Scientist: The target is ribosomal RNA large subunit methyltransferase H from Aeromonadales, with this sequence: MKILVIAVGTKMPSWVNEGINEYVKRMPAHIKLVFKEIEADKRGGRDSEERSMQREGRDIIAAIPKKSLVIALDEHGKEHTSMELAKKIASWQSCSMDITLLIGGPNGLSAECKAMAQELWSLSKLTLPHPLVRVFLAETIYRAWSIDAGLPYHRE

The starting minibinder is: SGELEAGVRLFMELIEERYRLDQDDPGYARRFAMRAAKNFAREYVRRYMAPGMSPEEQRRAMEALERRLRREIERLIERYR

Computed backbone of the complex, before any changes:
Amino acid sequence: MKILVIAVGTKMPSWVNEGINEYVKRMPAHIKLVFKEIEADKRGGRDSEERSMQREGRDIIAAIPKKSLVIALDEHGKEHTSMELAKKIASWQSCSMDITLLIGGPNGLSAECKAMAQELWSLSKLTLPHPLVRVFLAETIYRAWSIDAGLPYHRE
Amino acid sequence: SGELEAGVRLFMELIEERYRLDQDDPGYARRFAMRAAKNFAREYVRRYMAPGMSPEEQRRAMEALERRLRREIERLIERYR
Repeated sequence: MKILVIAVGTKMPSWVNEGINEYVKRMPAHIKLVFKEIEADKRGGRDSEERSMQREGRDIIAAIPKKSLVIALDEHGKEHTSMELAKKIASWQSCSMDITLLIGGPNGLSAECKAMAQELWSLSKLTLPHPLVRVFLAETIYRAWSIDAGLPYHRE
Repeated sequence: SGELEAGVRLFMELIEERYRLDQDDPGYARRFAMRAAKNFAREYVRRYMAPGMSPEEQRRAMEALERRLRREIERLIERYR
């Protein structure tokens, strides 16, 4: 099973990449958690922000693998408990389904980009700083897998 | 309005690019496009039209836009048969 995370932004602080790698290297061999970075569009202004999201969205949509379950991260999306996510991971493994998660740039995902997703998720009720979203997602996926596997990552 | 027409045109361009990628499974490609149309109608209305609309007005706008996009997708699919 492949879990592809498509994220906008290529110049993350080193702690972001280190944080992600802590969870990527701990994933079991049969679950490939992979991050792909899309270059952020750096044009300014209000109209430029919307057009920047749309150009970023085109690159994101082009990168989505065939027949993957597409999930967009959005502050208005559905929140899940770690137990709910563990059940989803179990189901995905049984269905031989590849997963693609989308993380927008600082301005978010365009409407066109979100339209490609089958599900919208919110990771937290708190507004997370943009660089932290990637690390939090990696931890969230690993935690959900470890619960499903019966591992003592975080005892409930 | 001209903003809506530009938004619909952009969405249909991206859907067509995606539809071409999925041509080896036309049933999947059609289902993907139709789901995307419903989702785009919701996201567009919420983002650009919802200020100043009642919930009922929003629902009607979403349904009308979805119906339009579904017709556009059917025309798109016909071009690829």

Colleague: All structures and outcomes here are computed predictions, with no experiment behind them.

Scientist: I'm thinking about E43Q. The binder's Glu43 lies against target Ala111 and forms a salt bridge with Lys114. Is it worth it?

Colleague: Probably not; binding is predicted to fall. Gln43 still touches Lys114 and hydrogen-bonds to its backbone, but a neutral amide cannot keep the salt bridge. Binder Arg47 also loses its hydrogen bond to the target's Leu109 backbone. Either loss may contribute.

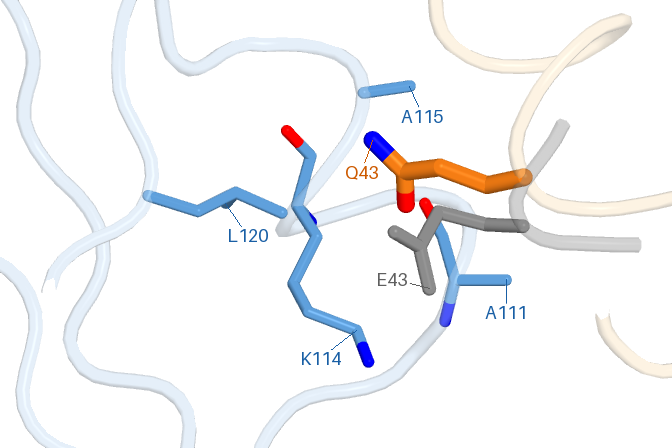
E43Q, with the old side chain gray, the new one orange, and target Ala111, Lys114, Ala115 and Leu120 blue. Here and below, any dashes link polar atoms that lie close in one sampled model; some don't hold up in repeat predictions, and the text doesn't count them.

Scientist: Would F32I with E43T be a gain or a loss? Besides Glu43, that changes binder Phe32, which rests on target Met116.

Colleague: A large predicted loss. The variant has no reliable placement on the target. Both new residues are beta-branched, which may strain the second helix, but their effects can't be separated.

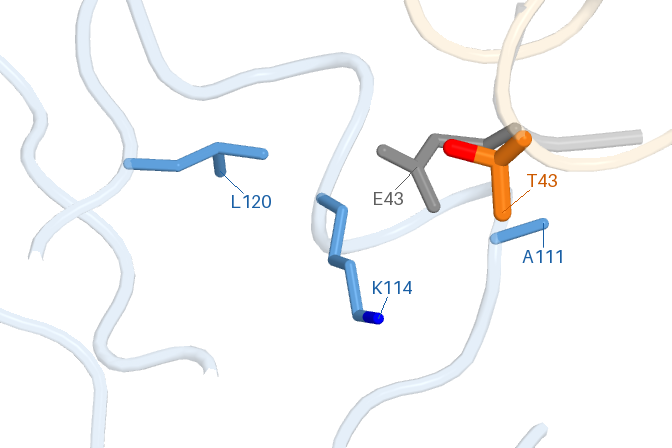
E43T laid onto the parent's pose, near target Ala111, Lys114 and Leu120.

Scientist: Is binding lower or higher after I15F with F32L? Both original binder residues contact target Met116.

Colleague: Much lower, in the prediction, with no convincing bound arrangement. A ring at position 15 might crowd Met116, or leucine might fit poorly at 32. The starting design remains the parent sequence.

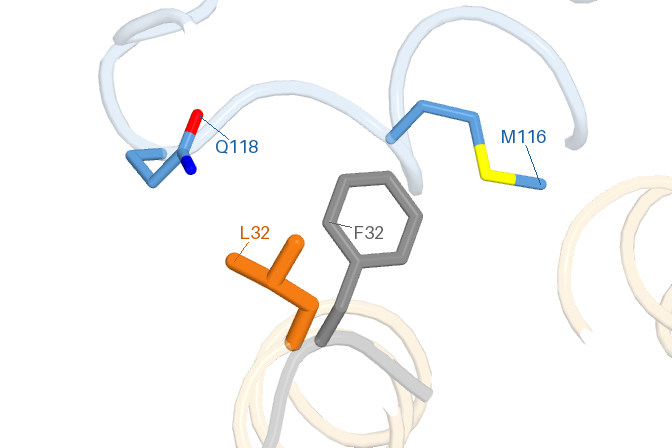
F32L laid onto the parent's pose, near target Met116 and Gln118.

Scientist: Is D22E with F32M worth trying? Binder Asp22 only grazes target Lys66, while Phe32 sits on Met116.

Colleague: Probably, yes. A large gain in binding is predicted, and this becomes the parent sequence. Glu22 lies along target Lys66 and hydrogen-bonds to the Lys67 backbone. Met32 hardly reaches Met116, which binder Arg18 now contacts. Glutamate's extra carbon plausibly helps it reach the target loop, though neither replacement can be credited alone.

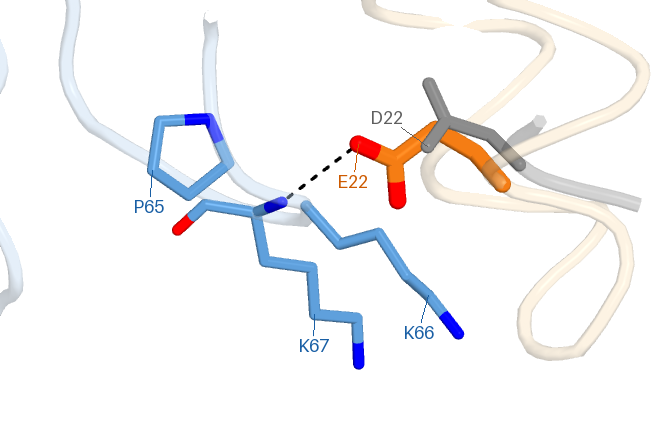
D22E with target Pro65, Lys66 and Lys67.

Scientist: Binder Asn39 touches target Ala115 and hydrogen-bonds to the backbone of Ala115 and Ala117. Would N39S be a gain or a loss?

Colleague: A loss, and the predicted drop is steep. No dependable complex emerges. Serine can form hydrogen bonds, but it is probably too short to bridge the two backbone sites as the amide does.

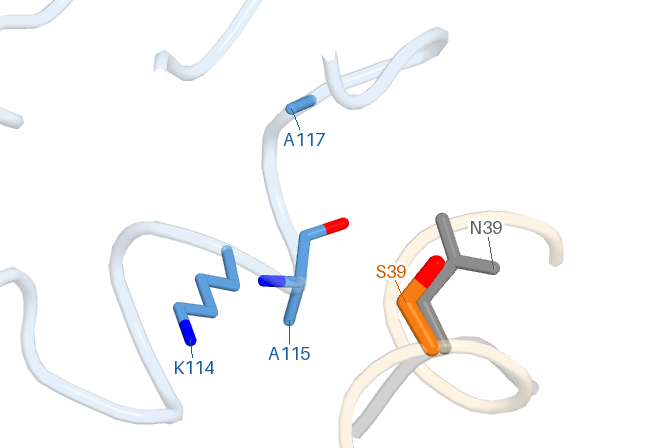
N39S laid onto the parent's pose, near target Lys114, Ala115 and Ala117.

Scientist: Is binding lower or higher with E13R and R47Q? Binder Glu13 pairs with target Arg58. Binder Arg47 pairs with target Glu50, bonds to the Leu109 backbone and touches Ala111, though it sits near the similarly charged Lys114.

Colleague: Far lower, by prediction, and the binder's position becomes uncertain. Arg13 would face another positive charge, while Gln47 cannot form a salt bridge. Either could be responsible.

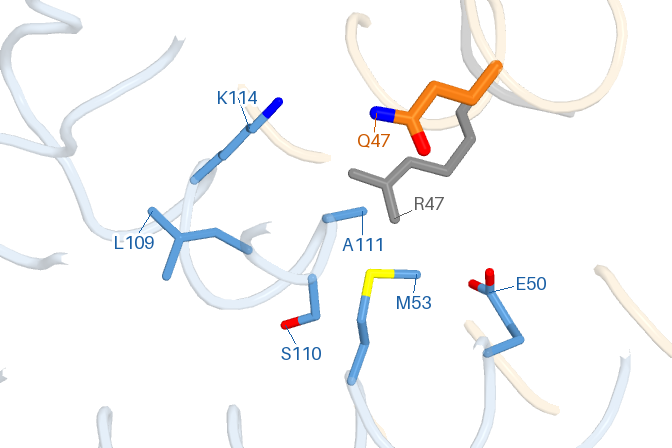
R47Q laid onto the parent's pose, near target Glu50, Leu109, Ala111 and Lys114.

Scientist: Binder Arg35 leans on target Gln118. Is R35H worthwhile?

Colleague: Probably, yes. Binding is expected to improve, and His35 joins the parent sequence. It leans on the same Gln118, so the contacts don't explain the gain. Shedding positive charge near a lysine-rich surface is one possibility.

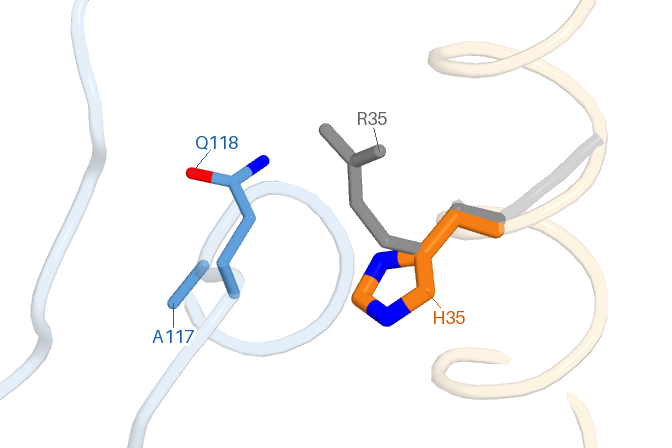
R35H with target Ala117 and Gln118.

Scientist: Would G7R be a gain or a loss? Gly7, in the binder's first helix, scarcely meets target Glu112.

Colleague: A predicted gain, and it is carried forward. Arg7 forms salt bridges with target Glu50 and Glu112 and rests against Gln54, while binder Phe11 picks up contact with Glu112. A long, positive side chain seems to suit this acidic patch, which glycine leaves largely unused.

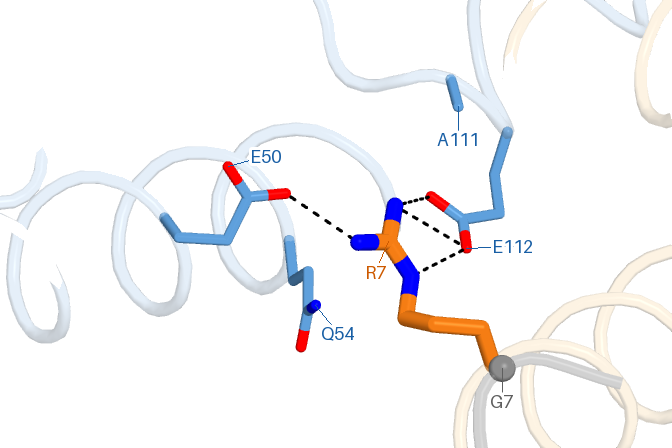
G7R with target Glu50, Gln54, Ala111 and Glu112.

Scientist: Binder Phe11 now covers target Glu112 and Ala115. Is binding lower or higher after F11Q?

Colleague: Neither; it is predicted to be essentially the same, so the parent sequence keeps Phe11. Gln11 still touches Glu112, and packing elsewhere shifts both ways: binder Ala36 gains target Met116, for instance, while binder Phe40 loses target Ala111. The aromatic ring appears dispensable here.

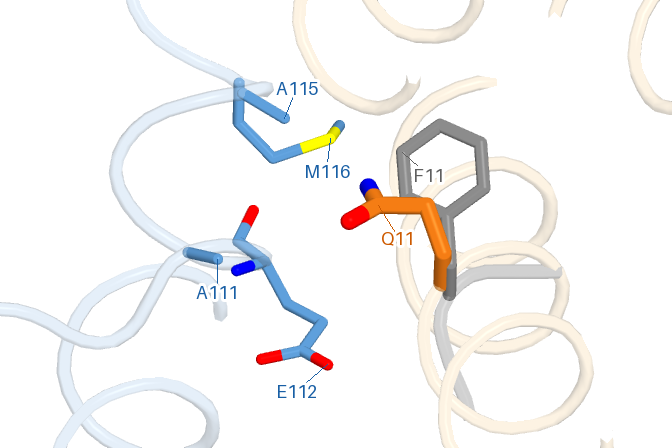
F11Q with target Ala111, Glu112, Ala115 and Met116.

Scientist: Is R18I worth making? Binder Arg18 lies against target Ile61 and Ile64, and hydrogen-bonds to the backbone of both and of Pro65.

Colleague: Probably not; predicted binding falls sharply, leaving no trustworthy pose. Arginine's guanidinium group can donate hydrogen bonds to several backbone carbonyls at once. Isoleucine's side chain donates none, which is the likely problem.

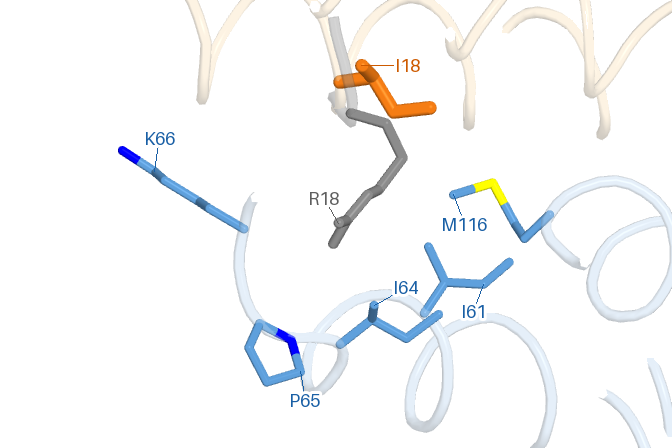
R18I with target Ile61, Ile64 and Pro65.

Scientist: And R18L, at that same backbone-binding arginine: gain or loss?

Colleague: A large predicted loss, again without a settled placement. Leucine suits a helix better than isoleucine does, so the shared result points toward the missing reach and hydrogen bonds more than toward beta-branching.

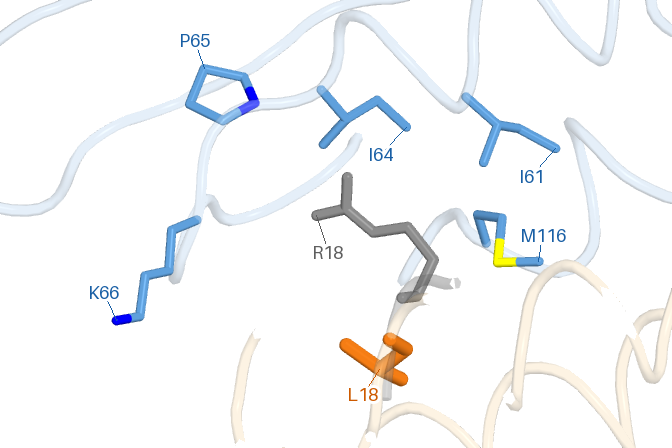
R18L laid onto the parent's pose, near target Ile61, Ile64 and Pro65.

Scientist: Binder Leu10 contacts target Gln54 and Glu112. Does L10D leave binding lower or higher?

Colleague: Neither; little change is expected, and Leu10 stays. Asp10 only brushes Gln54, and the salt bridge between binder Glu13 and target Arg58 disappears. That suggests neither the leucine's packing nor that bridge is essential in this parent sequence.

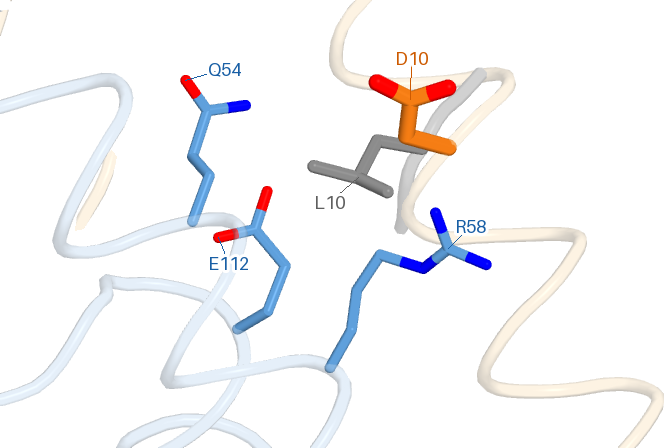
L10D with target Gln54, Arg58 and Glu112.

Scientist: I'm considering D24K with N39Y. Asp24, in the binder's loop, pairs with target Lys66, and binder Asn39 holds the target backbone at Ala115 and Ala117. Worth it?

Colleague: Probably not; binding is predicted to be far weaker, with no clear docking arrangement. Lys24 could repel Lys66, and tyrosine may be too bulky for the asparagine's site. N39S already suggests that position is sensitive, but this pair doesn't isolate the cause.

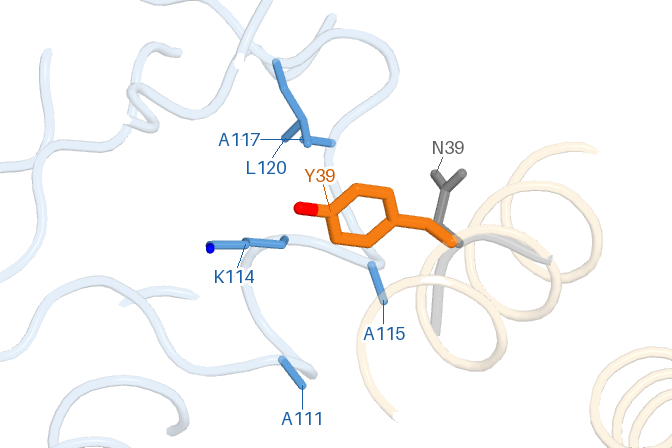
N39Y laid onto the parent's pose, near target Lys114, Ala115 and Ala117.

Scientist: Would E43S be a gain or a loss? In the current parent sequence, binder Glu43 touches target Ala111 and Lys114 without a salt bridge.

Colleague: A predicted loss. Ser43 hardly reaches either residue. Binder Arg47 gains a salt bridge with target Glu50 but loses its bond to the Leu109 backbone, a bond also lost with E43Q. Glutamate may therefore help position Arg47, as well as complementing the charge of Lys114.

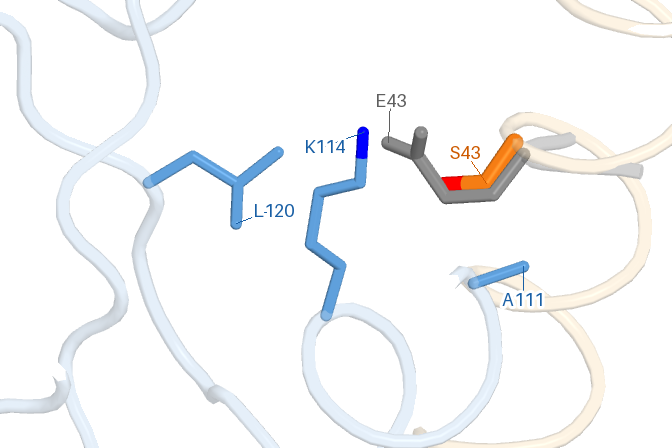
E43S with target Ala111, Lys114 and Leu120.

Scientist: Binder Phe40 spans target Ala111, Glu112 and Ala115. Is binding lower or higher after F40E?

Colleague: Much lower, as modelled, and no credible complex forms. The replacement would put a charge against two small nonpolar side chains and beside the negative Glu112, probably a poor exchange for a flat hydrophobic ring.

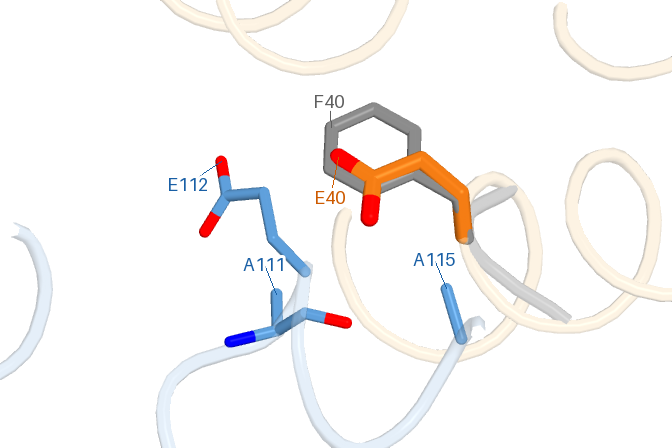
F40E laid onto the parent's pose, near target Ala111, Glu112 and Ala115.

Scientist: Is E22W with A36M worth a try? Binder Glu22 touches target Lys66 and Lys67 and bonds to the latter's backbone. Binder Ala36 just skims target Ala115 and Met116.

Colleague: Probably not; weaker binding is predicted. Trp22 rests on Lys67 and bonds to the Lys66 backbone, while Met36 settles against Ala115 and Met116. However, binder Leu10 loses target Gln54 and Glu112, and binder Phe11 loses Glu112 too. The added bulk may shift the first helix, or the lost negative charge may matter. Neither replacement is tested alone.

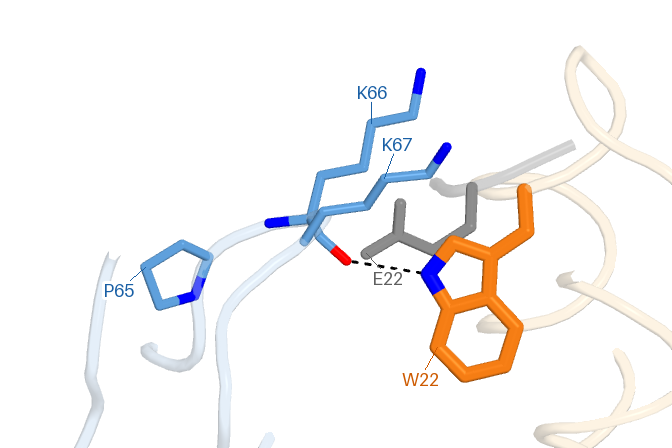
E22W with target Pro65, Lys66 and Lys67.

Scientist: Would R18F be a gain or a loss, given binder Arg18's packing and backbone bonds around target Ile61, Ile64 and Pro65?

Colleague: A heavy predicted loss, with the binding mode unresolved. An aromatic ring does no better than isoleucine or leucine, so hydrophobic bulk apparently cannot substitute for those hydrogen bonds.

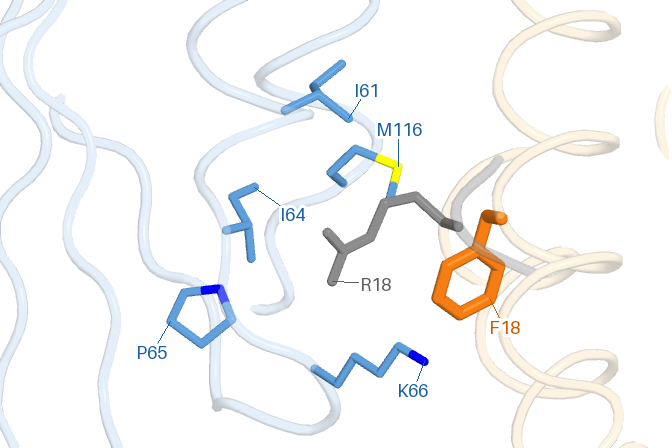
R18F with target Ile61, Ile64 and Pro65.

Scientist: Is binding lower or higher after R7M? Binder Arg7 bridges target Glu50 and Glu112 and touches Gln54.

Colleague: Far lower, according to the prediction, with no well-defined placement. Methionine is long but uncharged, so losing both salt bridges is a likely factor. That doesn't fully explain the size of the drop, since earlier designs dock with glycine there.

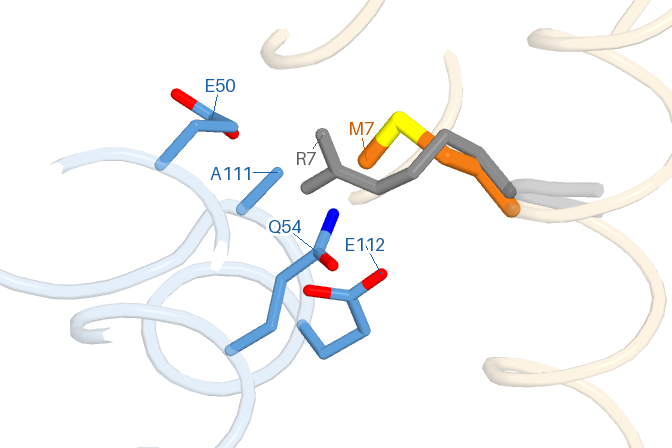
R7M with target Glu50, Gln54, Ala111 and Glu112.

Scientist: Which design comes out best overall?

Colleague: The one carrying G7R, D22E, F32M and R35H. It has a confidently modelled interface and is predicted to bind far better than the start. Its sequence is: SGELEARVRLFMELIEERYRLEQDDPGYARRMAMHAAKNFAREYVRRYMAPGMSPEEQRRAMEALERRLRREIERLIERYR

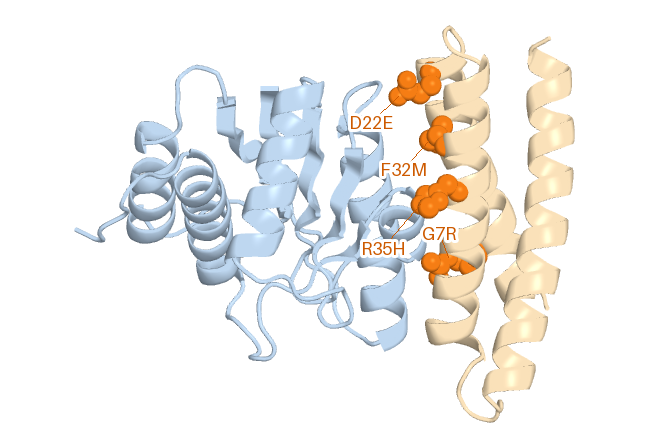
The whole final complex, with the target pale blue, the binder pale orange, and side chains that differ from the start as orange spheres.

Scientist: So what does this target want from a binder?

Colleague: The predictions favor two arginines on the binder's first helix: Arg7 for the target's acidic Glu50 and Glu112, and Arg18 for the backbone of Ile61, Ile64 and Pro65. On the second helix, they favor Asn39's amide against the target backbone at Ala115 and Ala117, Phe40's ring over target Ala111 and Ala115, and Glu43 beside target Lys114. Histidine is preferred to arginine at binder position 35. Acidic residues facing target Lys66 and Lys67 also look suitable, though the evidence for binder Glu22 and Asp24, like that for Met32, comes only from paired replacements.

Binder positions 10 and 11 each tolerate the polar replacement tried. What the predictions discourage is trading either key arginine for a hydrophobic residue, shortening Asn39, neutralizing Glu43, or putting an acid in place of Phe40.